# Substitutions in a nanobody against D-beta-hydroxybutyrate dehydrogenase

Target, from the D-beta-hydroxybutyrate dehydrogenase of Pseudomonadota: MYKRQKSAYVAAKHALLGLSKVLAKEGAAHNVRSHVVCPGFVRTPLVDKQIPEQAKELGISEEDVVKKVMLGGTVDGVFTTVEDVAETVRFLASFPSAALTGQSFVVSHGWFMQ

Starting nanobody: QVQLQESGGGLVQAGGSLRLSCAVSGIPVGRFIMYWYRQAPGKQRELVAIIFFDGSIKYADSAKGRFTISRDNTKNTVYLQMDNLKPEDTAVYYCNALRGYDKYWGQGTQVTVSS

Backbone model:
Amino acid sequence: MYKRQKSAYVAAKHALLGLSKVLAKEGAAHNVRSHVVCPGFVRTPLVDKQIPEQAKELGISEEDVVKKVMLGGTVDGVFTTVEDVAETVRFLASFPSAALTGQSFVVSHGWFMQ
Amino acid sequence: QVQLQESGGGLVQAGGSLRLSCAVSGIPVGRFIMYWYRQAPGKQRELVAIIFFDGSIKYADSAKGRFTISRDNTKNTVYLQMDNLKPEDTAVYYCNALRGYDKYWGQGTQVTVSS
């Protein structure tokens, strides 16, 4: 999504963060925990389409689009995968105490979403 | 939340110099790929210069040897130093940021080069 303008996407994202915090507070009495998981840069069909377009626009190779443009902000040059997100969700869901609740987790190979 | 503000444009004689600034708010400038475009009246916008996450730089042919892009992480600002300006450099110059799926544009600053 193009984020040049504030949009329904941005508003919905903030609402999800707020809702999760409320769910954590109200759910505590019922042994319910709540979190938000924020995936980083994920390889999608949209990303695959953008690679050749950005390579042409910027005058660089497709390999360099991936390395320098898309993954350049990561610490290890790797896309976040569905498996990365799934493992994070499993850890949060199975955490053996109420100590961990009401938090957001960025799963991004060090790439900042904020 | 993220805002880009260009400044430093103006009227200059051919052969002169200007330094454009792009102040970034909300997120550290090093988390973006930063670049400059320009657009002259009645023409399509064109890329001028890029600075990547690792500090490597690419210039358009029209800018090579005359323009210098740089980044100051302490001031959270990207610069475009423009030397030996020519009338064909007259345009609105836009600072742009790219992070992941998100693109951000500044409002632009006018550069006018008189002959």
């Amino acid at each position: 999504m193009y984020k040049r303008q504030k949009s329904a996407y941005v508003a919905a994202k903030h609402a999800l963060l707020g809702l999760s915090k409320v769910l954590a507070k109200e759910g505590a009495a019922h042994n319910v925990r709540s979190h938000v998981v924020c995936p980083g840069f994920v390889r999608t069909p949209l990303v695959d389409k953008q690679i050749p377009e950005q390579a042409k626009e910027l005058g660089i190779s497709e390999e360099d689009v991936v390395k320098k443009v898309m993954l350049g902000g990561t610490v290890d040059g790797v896309f976040t995968t569905v498996e990365d997100v799934a493992e994070t969700v499993r850890f949060l869901a199975s955490f053996p105490s109420a100590a961990l609740t009401g938090q957001s987790f960025v799963v991004s190979h060090g790439w900042f979403m904020q | 939340q993220v805002q880009l503000q260009e400044s430093g444009g103006g009227l200059v004689q051919a052969g002169g110099s200007l330094r454009l600034s792009c102040a970034v708010s909300g997120i550290p400038v090093g988390r973006f790929i930063m670049y400059w475009y320009r657009q002259a009246p009645g023409k399509q916008r064109e890329l001028v210069a890029i600075i990547f996450f690792d500090g490597s730089i690419k210039y358009a042919d029209s800018a090579k040897g005359r323009f210098t892009i740089s980044r100051d992480n302490t001031k959270n600002t990207v610069y475009l130093q423009m030397d030996n300006l020519k009338p064909e450099d007259t345009a609105v110059y836009y600072c742009n940021a790219l992070r992941g799926y998100d693109k951000y544009w500044g409002q632009g600053t006018q550069v006018t080069v008189s002959s």

The target site combines helical residues, including L46 to L58 and K68 to M70, with loop residues such as F41, I60, G73 and W111. Numbering is sequential along each chain and follows no antibody scheme. All structures and outcomes here are model predictions, not experimental findings.

Each mutant is made from the reference, the best nanobody so far, and replaces it only after a predicted gain.

## The CDRs along the target's helices

Binder I33, in CDR1, rests against target V69. What does I33V do?

Result: Predicted affinity rises, and V33 enters the reference. Valine still meets V69, while binder Y35 and Y37 settle against target E57 and some contacts with target F112 and Q114 disappear. The smaller side chain may let the nanobody seat differently.

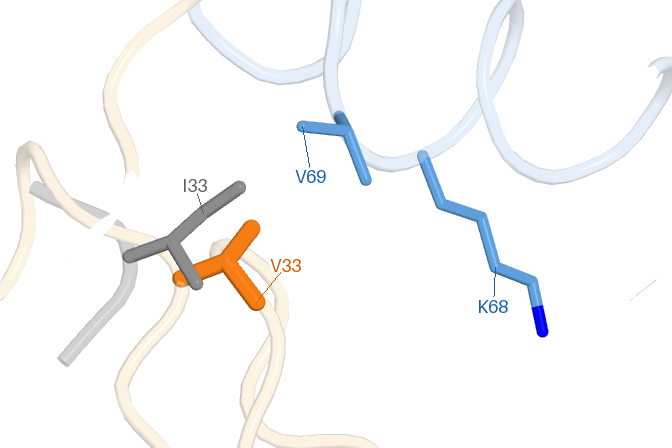
I33V beside target K68 and V69, with the old side chain gray, the new one orange and target residues blue. Throughout, dashed lines are the polar contacts of just the one model drawn; the text follows the consensus of the predictions, so the two can differ.

Binder I50 touches target L58, and binder R99 lies against target W111 and F112. How does I50V with R99L fare?

Result: The mutant is predicted to bind worse. V50 hardly reaches L58, and L99 keeps only W111. Shortening either side chain could explain the loss.

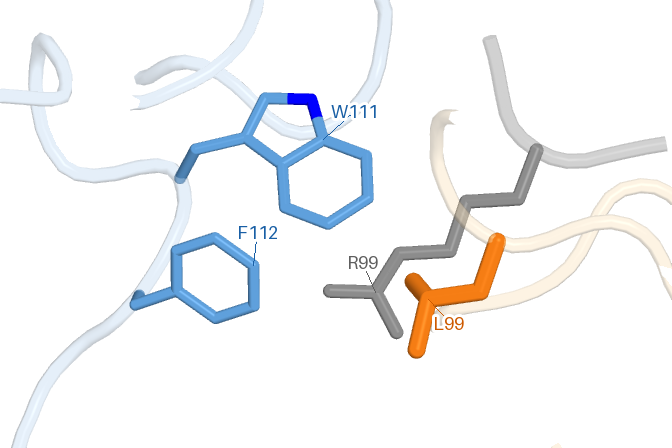
R99L with target W111 and F112.

Binder Y35 hydrogen-bonds to target E57 and contacts target L58, while binder Y104 meets target K3. What follows from Y35A with Y104A?

Result: Predicted affinity is about unchanged. Neither alanine holds a steady contact, so both rings appear dispensable here, perhaps because binder Y37 now bonds to the E57 side chain.

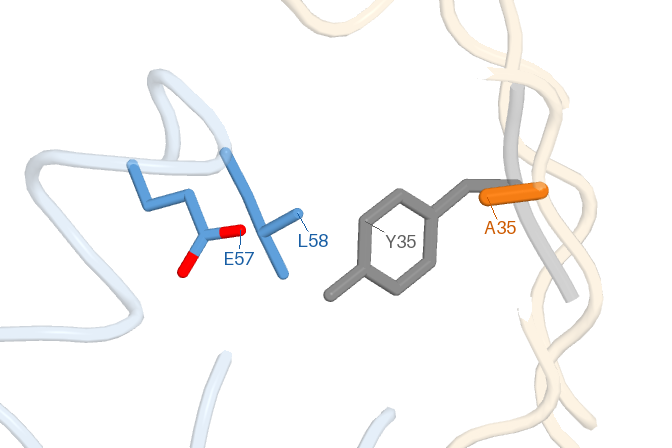
Y35A with target E57 and L58.

Binder I50 still faces target L58, and binder R99 target W111 and F112. What about I50T with R99I?

Result: The modelled interaction gets weaker, and the nanobody shifts position. T50 keeps L58, but I99 only grazes W111. Both mutants with an aliphatic residue at 99 lose ground, which hints at a preference for arginine, although both also alter position 50.

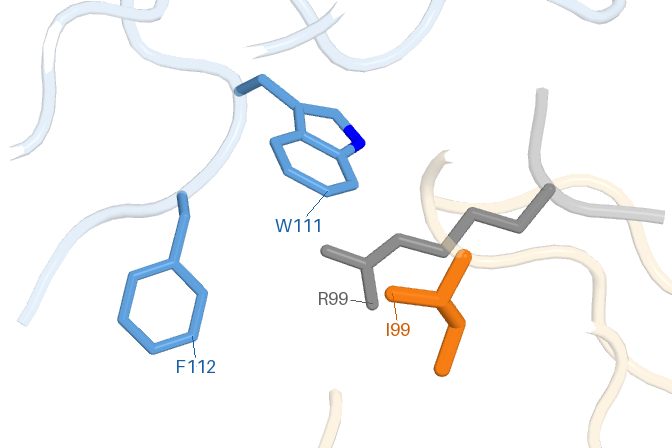
R99I with target W111 and F112.

Binder F53 covers target K68, V69, G72 and G73, and binder Y101 sits among target F41, L46, V47 and Q50. How does F53M with Y101L compare?

Result: This is a predicted gain, and both substitutions are kept. L101 retains the tyrosine's partners and adds target M70. M53 touches only G72, and binder S56 gains a hydrogen bond to K68. Leucine may fit its largely hydrophobic patch better, though either substitution could be responsible.

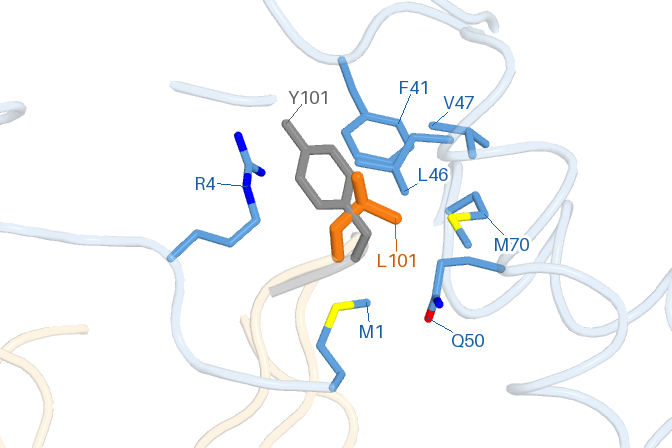
Y101L with target residues including F41, L46, V47, Q50 and M70.

## Around target K68 and V69

Binder F52, in CDR2, lies against target I60 and K68. What happens with F52D?

Result: Predicted affinity falls sharply, and the nanobody cannot be placed with confidence. Aspartate could in principle pair with lysine, but this spot probably needs a nonpolar surface against I60 and the hydrocarbon stem of K68.

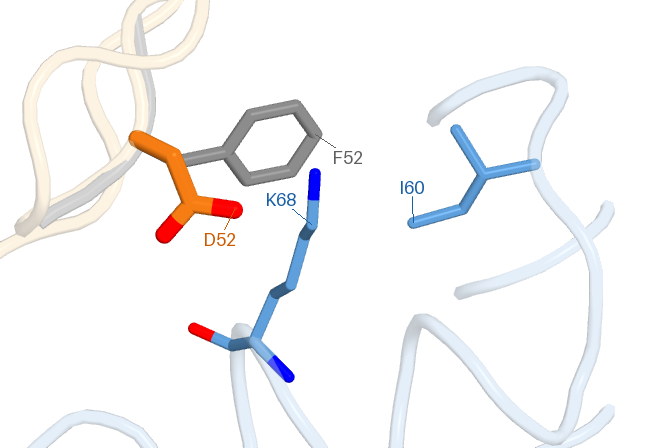
F52D laid onto the reference's pose, with target I60 and K68.

Binder S56 hydrogen-bonds to target K68. Does S56V matter?

Result: It is predicted to be harmless. Valine cannot make that bond, but binder D54 forms a salt bridge with K68 and binder G100 bonds to the target V69 backbone, which may compensate.

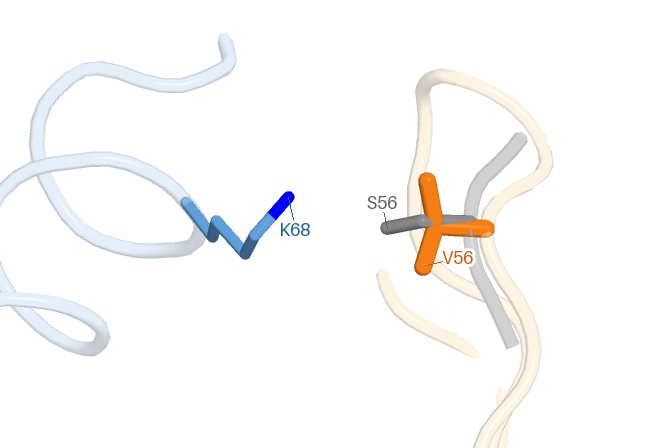
S56V with target K68.

Binder V33 touches target V69, and the backbone of binder G100 bonds to target Q54. What is the effect of V33F with G100L?

Result: The predicted loss is large. F33 additionally reaches target L58 and L100 meets target F41 and W111, but hydrogen bonds to target Q54, E57 and K68 vanish. Bulk at either position may push neighbours out of place.

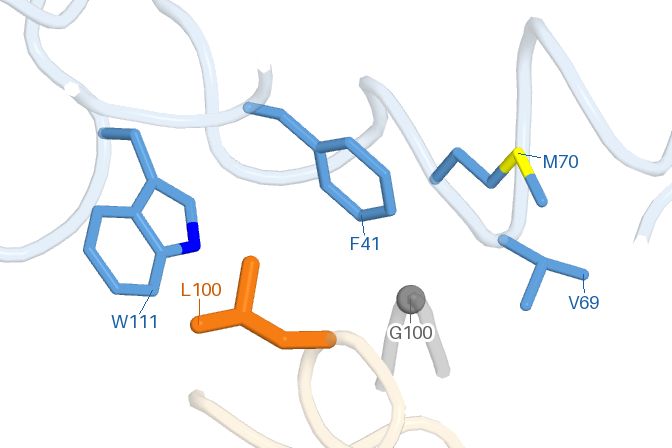
G100L with target F41, V69, M70 and W111.

In the reference, binder D54 only brushes target K68. What does D54E change?

Result: Predicted binding stays about level. The longer glutamate forms a salt bridge with K68 while binder S56 loses its bond there, apparently exchanging one polar contact for another.

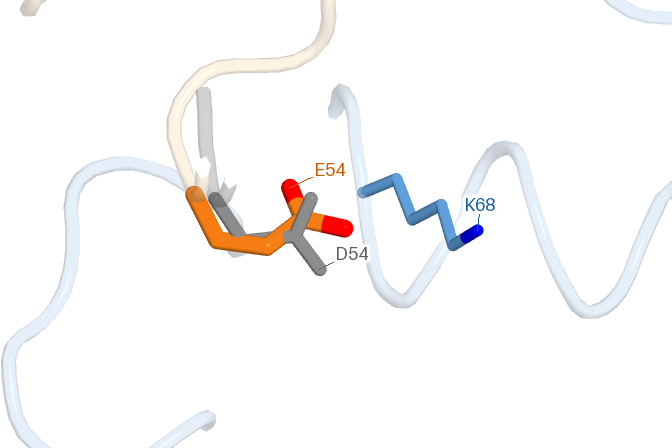
D54E with target K68.

Binder L98 contacts target Q54 and V69, while binder R99 rests on target W111 and bonds to its backbone. How does L98N with R99S fare?

Result: The pair is predicted to be harmful. N98 bonds to Q54 but leaves V69, S99 makes only glancing contacts, and binder L101 loses target L46 and M70. Small polar residues may support CDR3 less well.

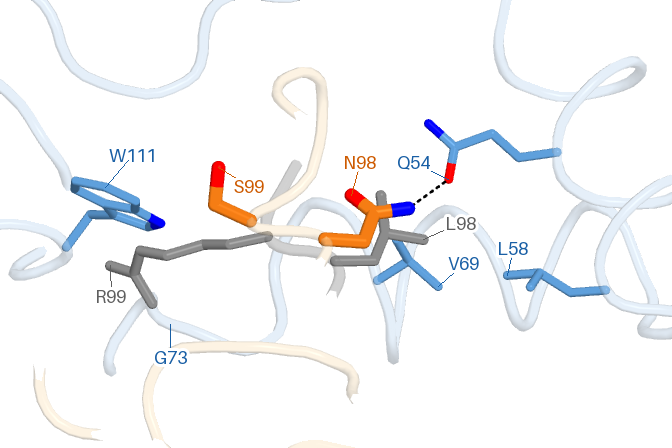
L98N and R99S with target Q54, L58, V69, G73 and W111.

## The patches at target I60, F41 and V69

Binder K58 bonds to the target G59 backbone and touches target I60. Binder L101 contacts target F41, L46, V47, Q50 and M70. What comes of K58N with L101Y?

Result: Predicted affinity falls. N58 loses the bond and scarcely reaches I60, while the restored tyrosine gives up M70. Either loss could account for the outcome.

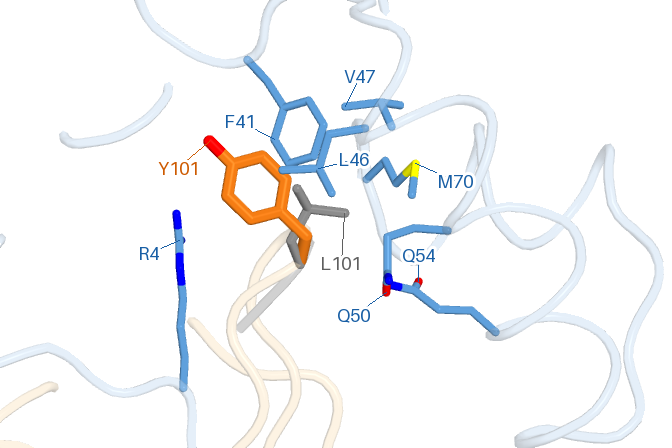
L101Y with target residues including F41, L46, V47, Q50 and M70.

Binder V33 meets target V69, and binder F52 spans target I60 and K68. How does V33I with F52I compare?

Result: The mutant is predicted to bind far worse, with no reliable binding geometry. Because the starting design accommodates I33, F52I is the likelier main cause. That would mean hydrophobicity alone cannot replace the ring.

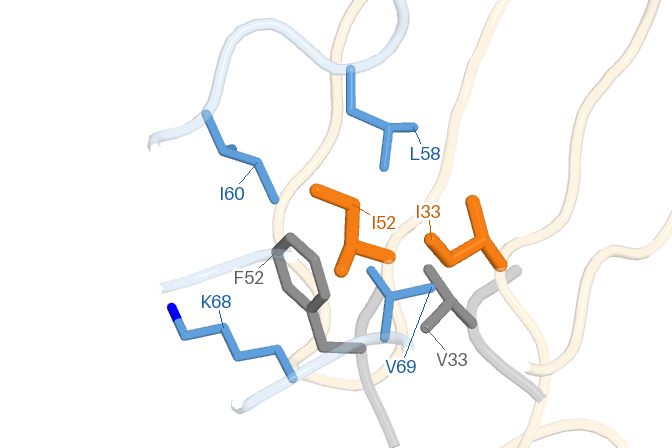
V33I and F52I with target L58, I60, K68 and V69.

Binder L101 occupies the target patch between F41 and M70. What does L101V do on its own?

Result: The modelled interaction is about as strong as before, so L101 stays. Valine loses F41 but keeps target L46, V47, Q50 and M70, suggesting that the F41 contact is expendable.

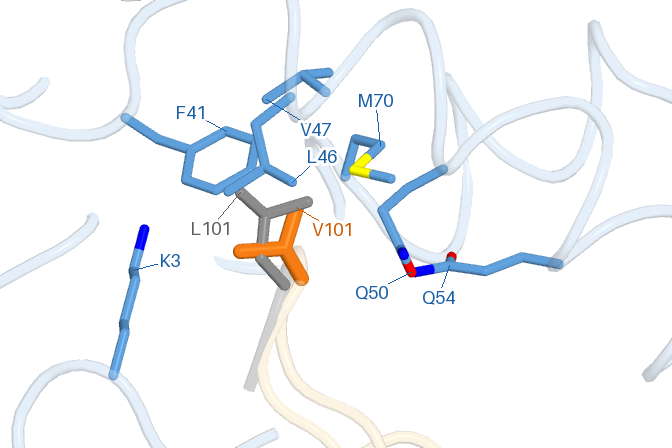
L101V with target residues including F41, L46, V47, Q50 and M70.

Binder V33 sits against target V69. What happens with V33E?

Result: A large predicted loss follows, and the bound arrangement becomes uncertain. Burying a charge against a hydrophobic side chain is the probable cost.

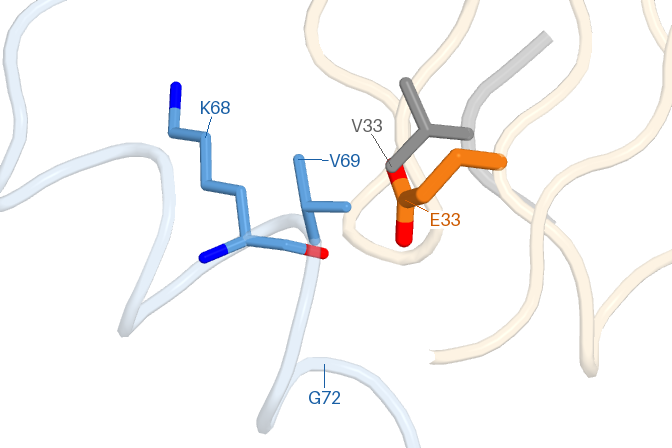
V33E with target K68, V69 and G72.

## CDR1 and CDR3, from target E57 to W111

Binder F32 has no steady target partner, whereas binder Y35 bonds to target E57 and touches target L58. What is the effect of F32Y with Y35L?

Result: The modelled interaction gets stronger, and both substitutions join the reference. Y32 still lacks a partner and L35 just skims L58, so their own contacts do not explain the gain. Binder R31, however, now bonds to the backbone of target G73, G110 and W111, while backbone bonds to target E57 and G59 lapse. CDR1 may have settled differently.

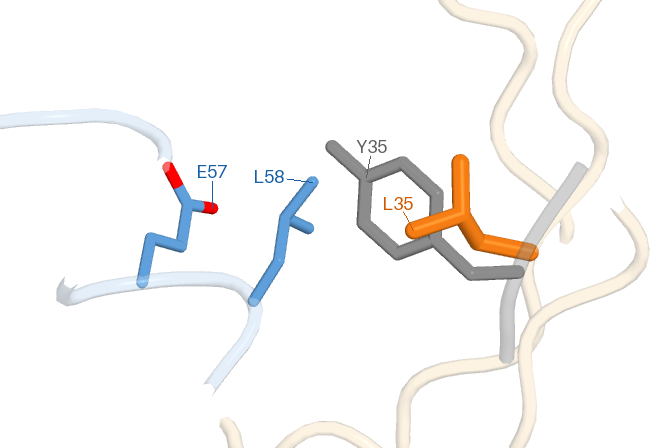
Y35L with target E57 and L58.

Binder R31 holds those backbone bonds, and binder R99 bonds to the backbone of target G73 and W111. How does R31H with R99H fare?

Result: Predicted affinity drops. H31 has no steady contact, and H99 touches and bonds to W111 but loses the backbone bonds. Histidine probably lacks arginine's reach and its ability to donate to several carbonyls at once.

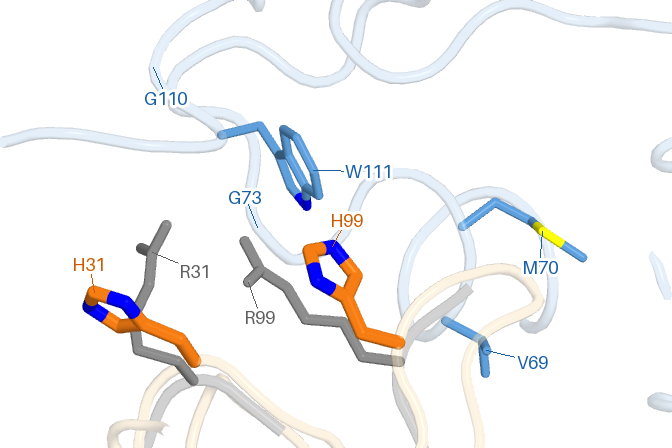
R31H and R99H with target V69, M70, G73, G110 and W111.

The backbone of binder G100 bonds to target Q54 and the target V69 backbone. What does G100P do?

Result: It is predicted to be harmful. Proline touches target F41, V69, M70 and W111, but the glycine's bonds disappear and binder L98 leaves Q54 and V69. Its rigid ring and missing amide hydrogen likely outweigh the added packing.

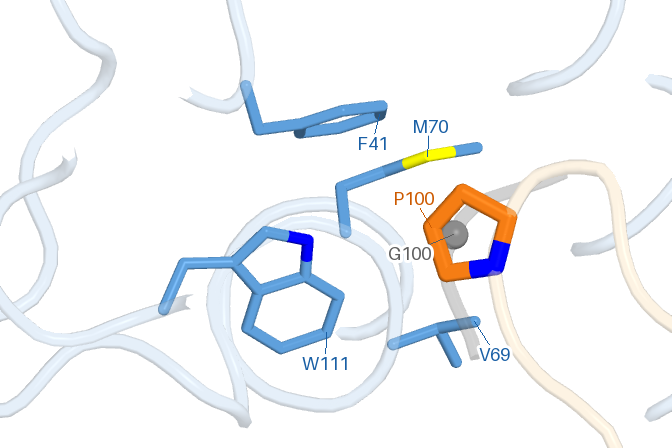
G100P with target F41, V69, M70 and W111.

## The whole interface

The best design carries F32Y, I33V, Y35L, F53M and Y101L. It is predicted to bind far better than the start, with moderate confidence in the modelled interface.

Final sequence: QVQLQESGGGLVQAGGSLRLSCAVSGIPVGRYVMLWYRQAPGKQRELVAIIFMDGSIKYADSAKGRFTISRDNTKNTVYLQMDNLKPEDTAVYYCNALRGLDKYWGQGTQVTVSS

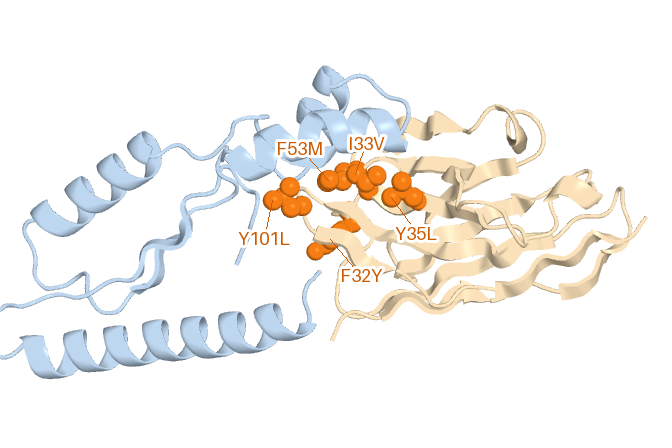
The final complex, with the target pale blue, the binder pale orange and side chains that differ from the start as orange spheres.

The predictions favor well-fitted hydrophobic groups on the binder: a small valine at 33 against target V69, phenylalanine at 52 against target I60 and K68, and leucine or valine at 101 beside target M70. They also favor glycine at 100 for its backbone bonds. Paired substitutions suggest, less firmly, keeping binder R31 and R99 to reach the target backbone around G73 and W111, and keeping binder I50, K58 and L98. Binder Y32, L35 and M53 belong to favorable pairs, but their separate contributions are unknown.

Binder positions 54 and 56 tolerate the substitutions tried. The predictions argue against negative charge at 33 or 52, proline at 100, and added bulk at 33 and 100 together, where new packing comes at the expense of existing hydrogen bonds.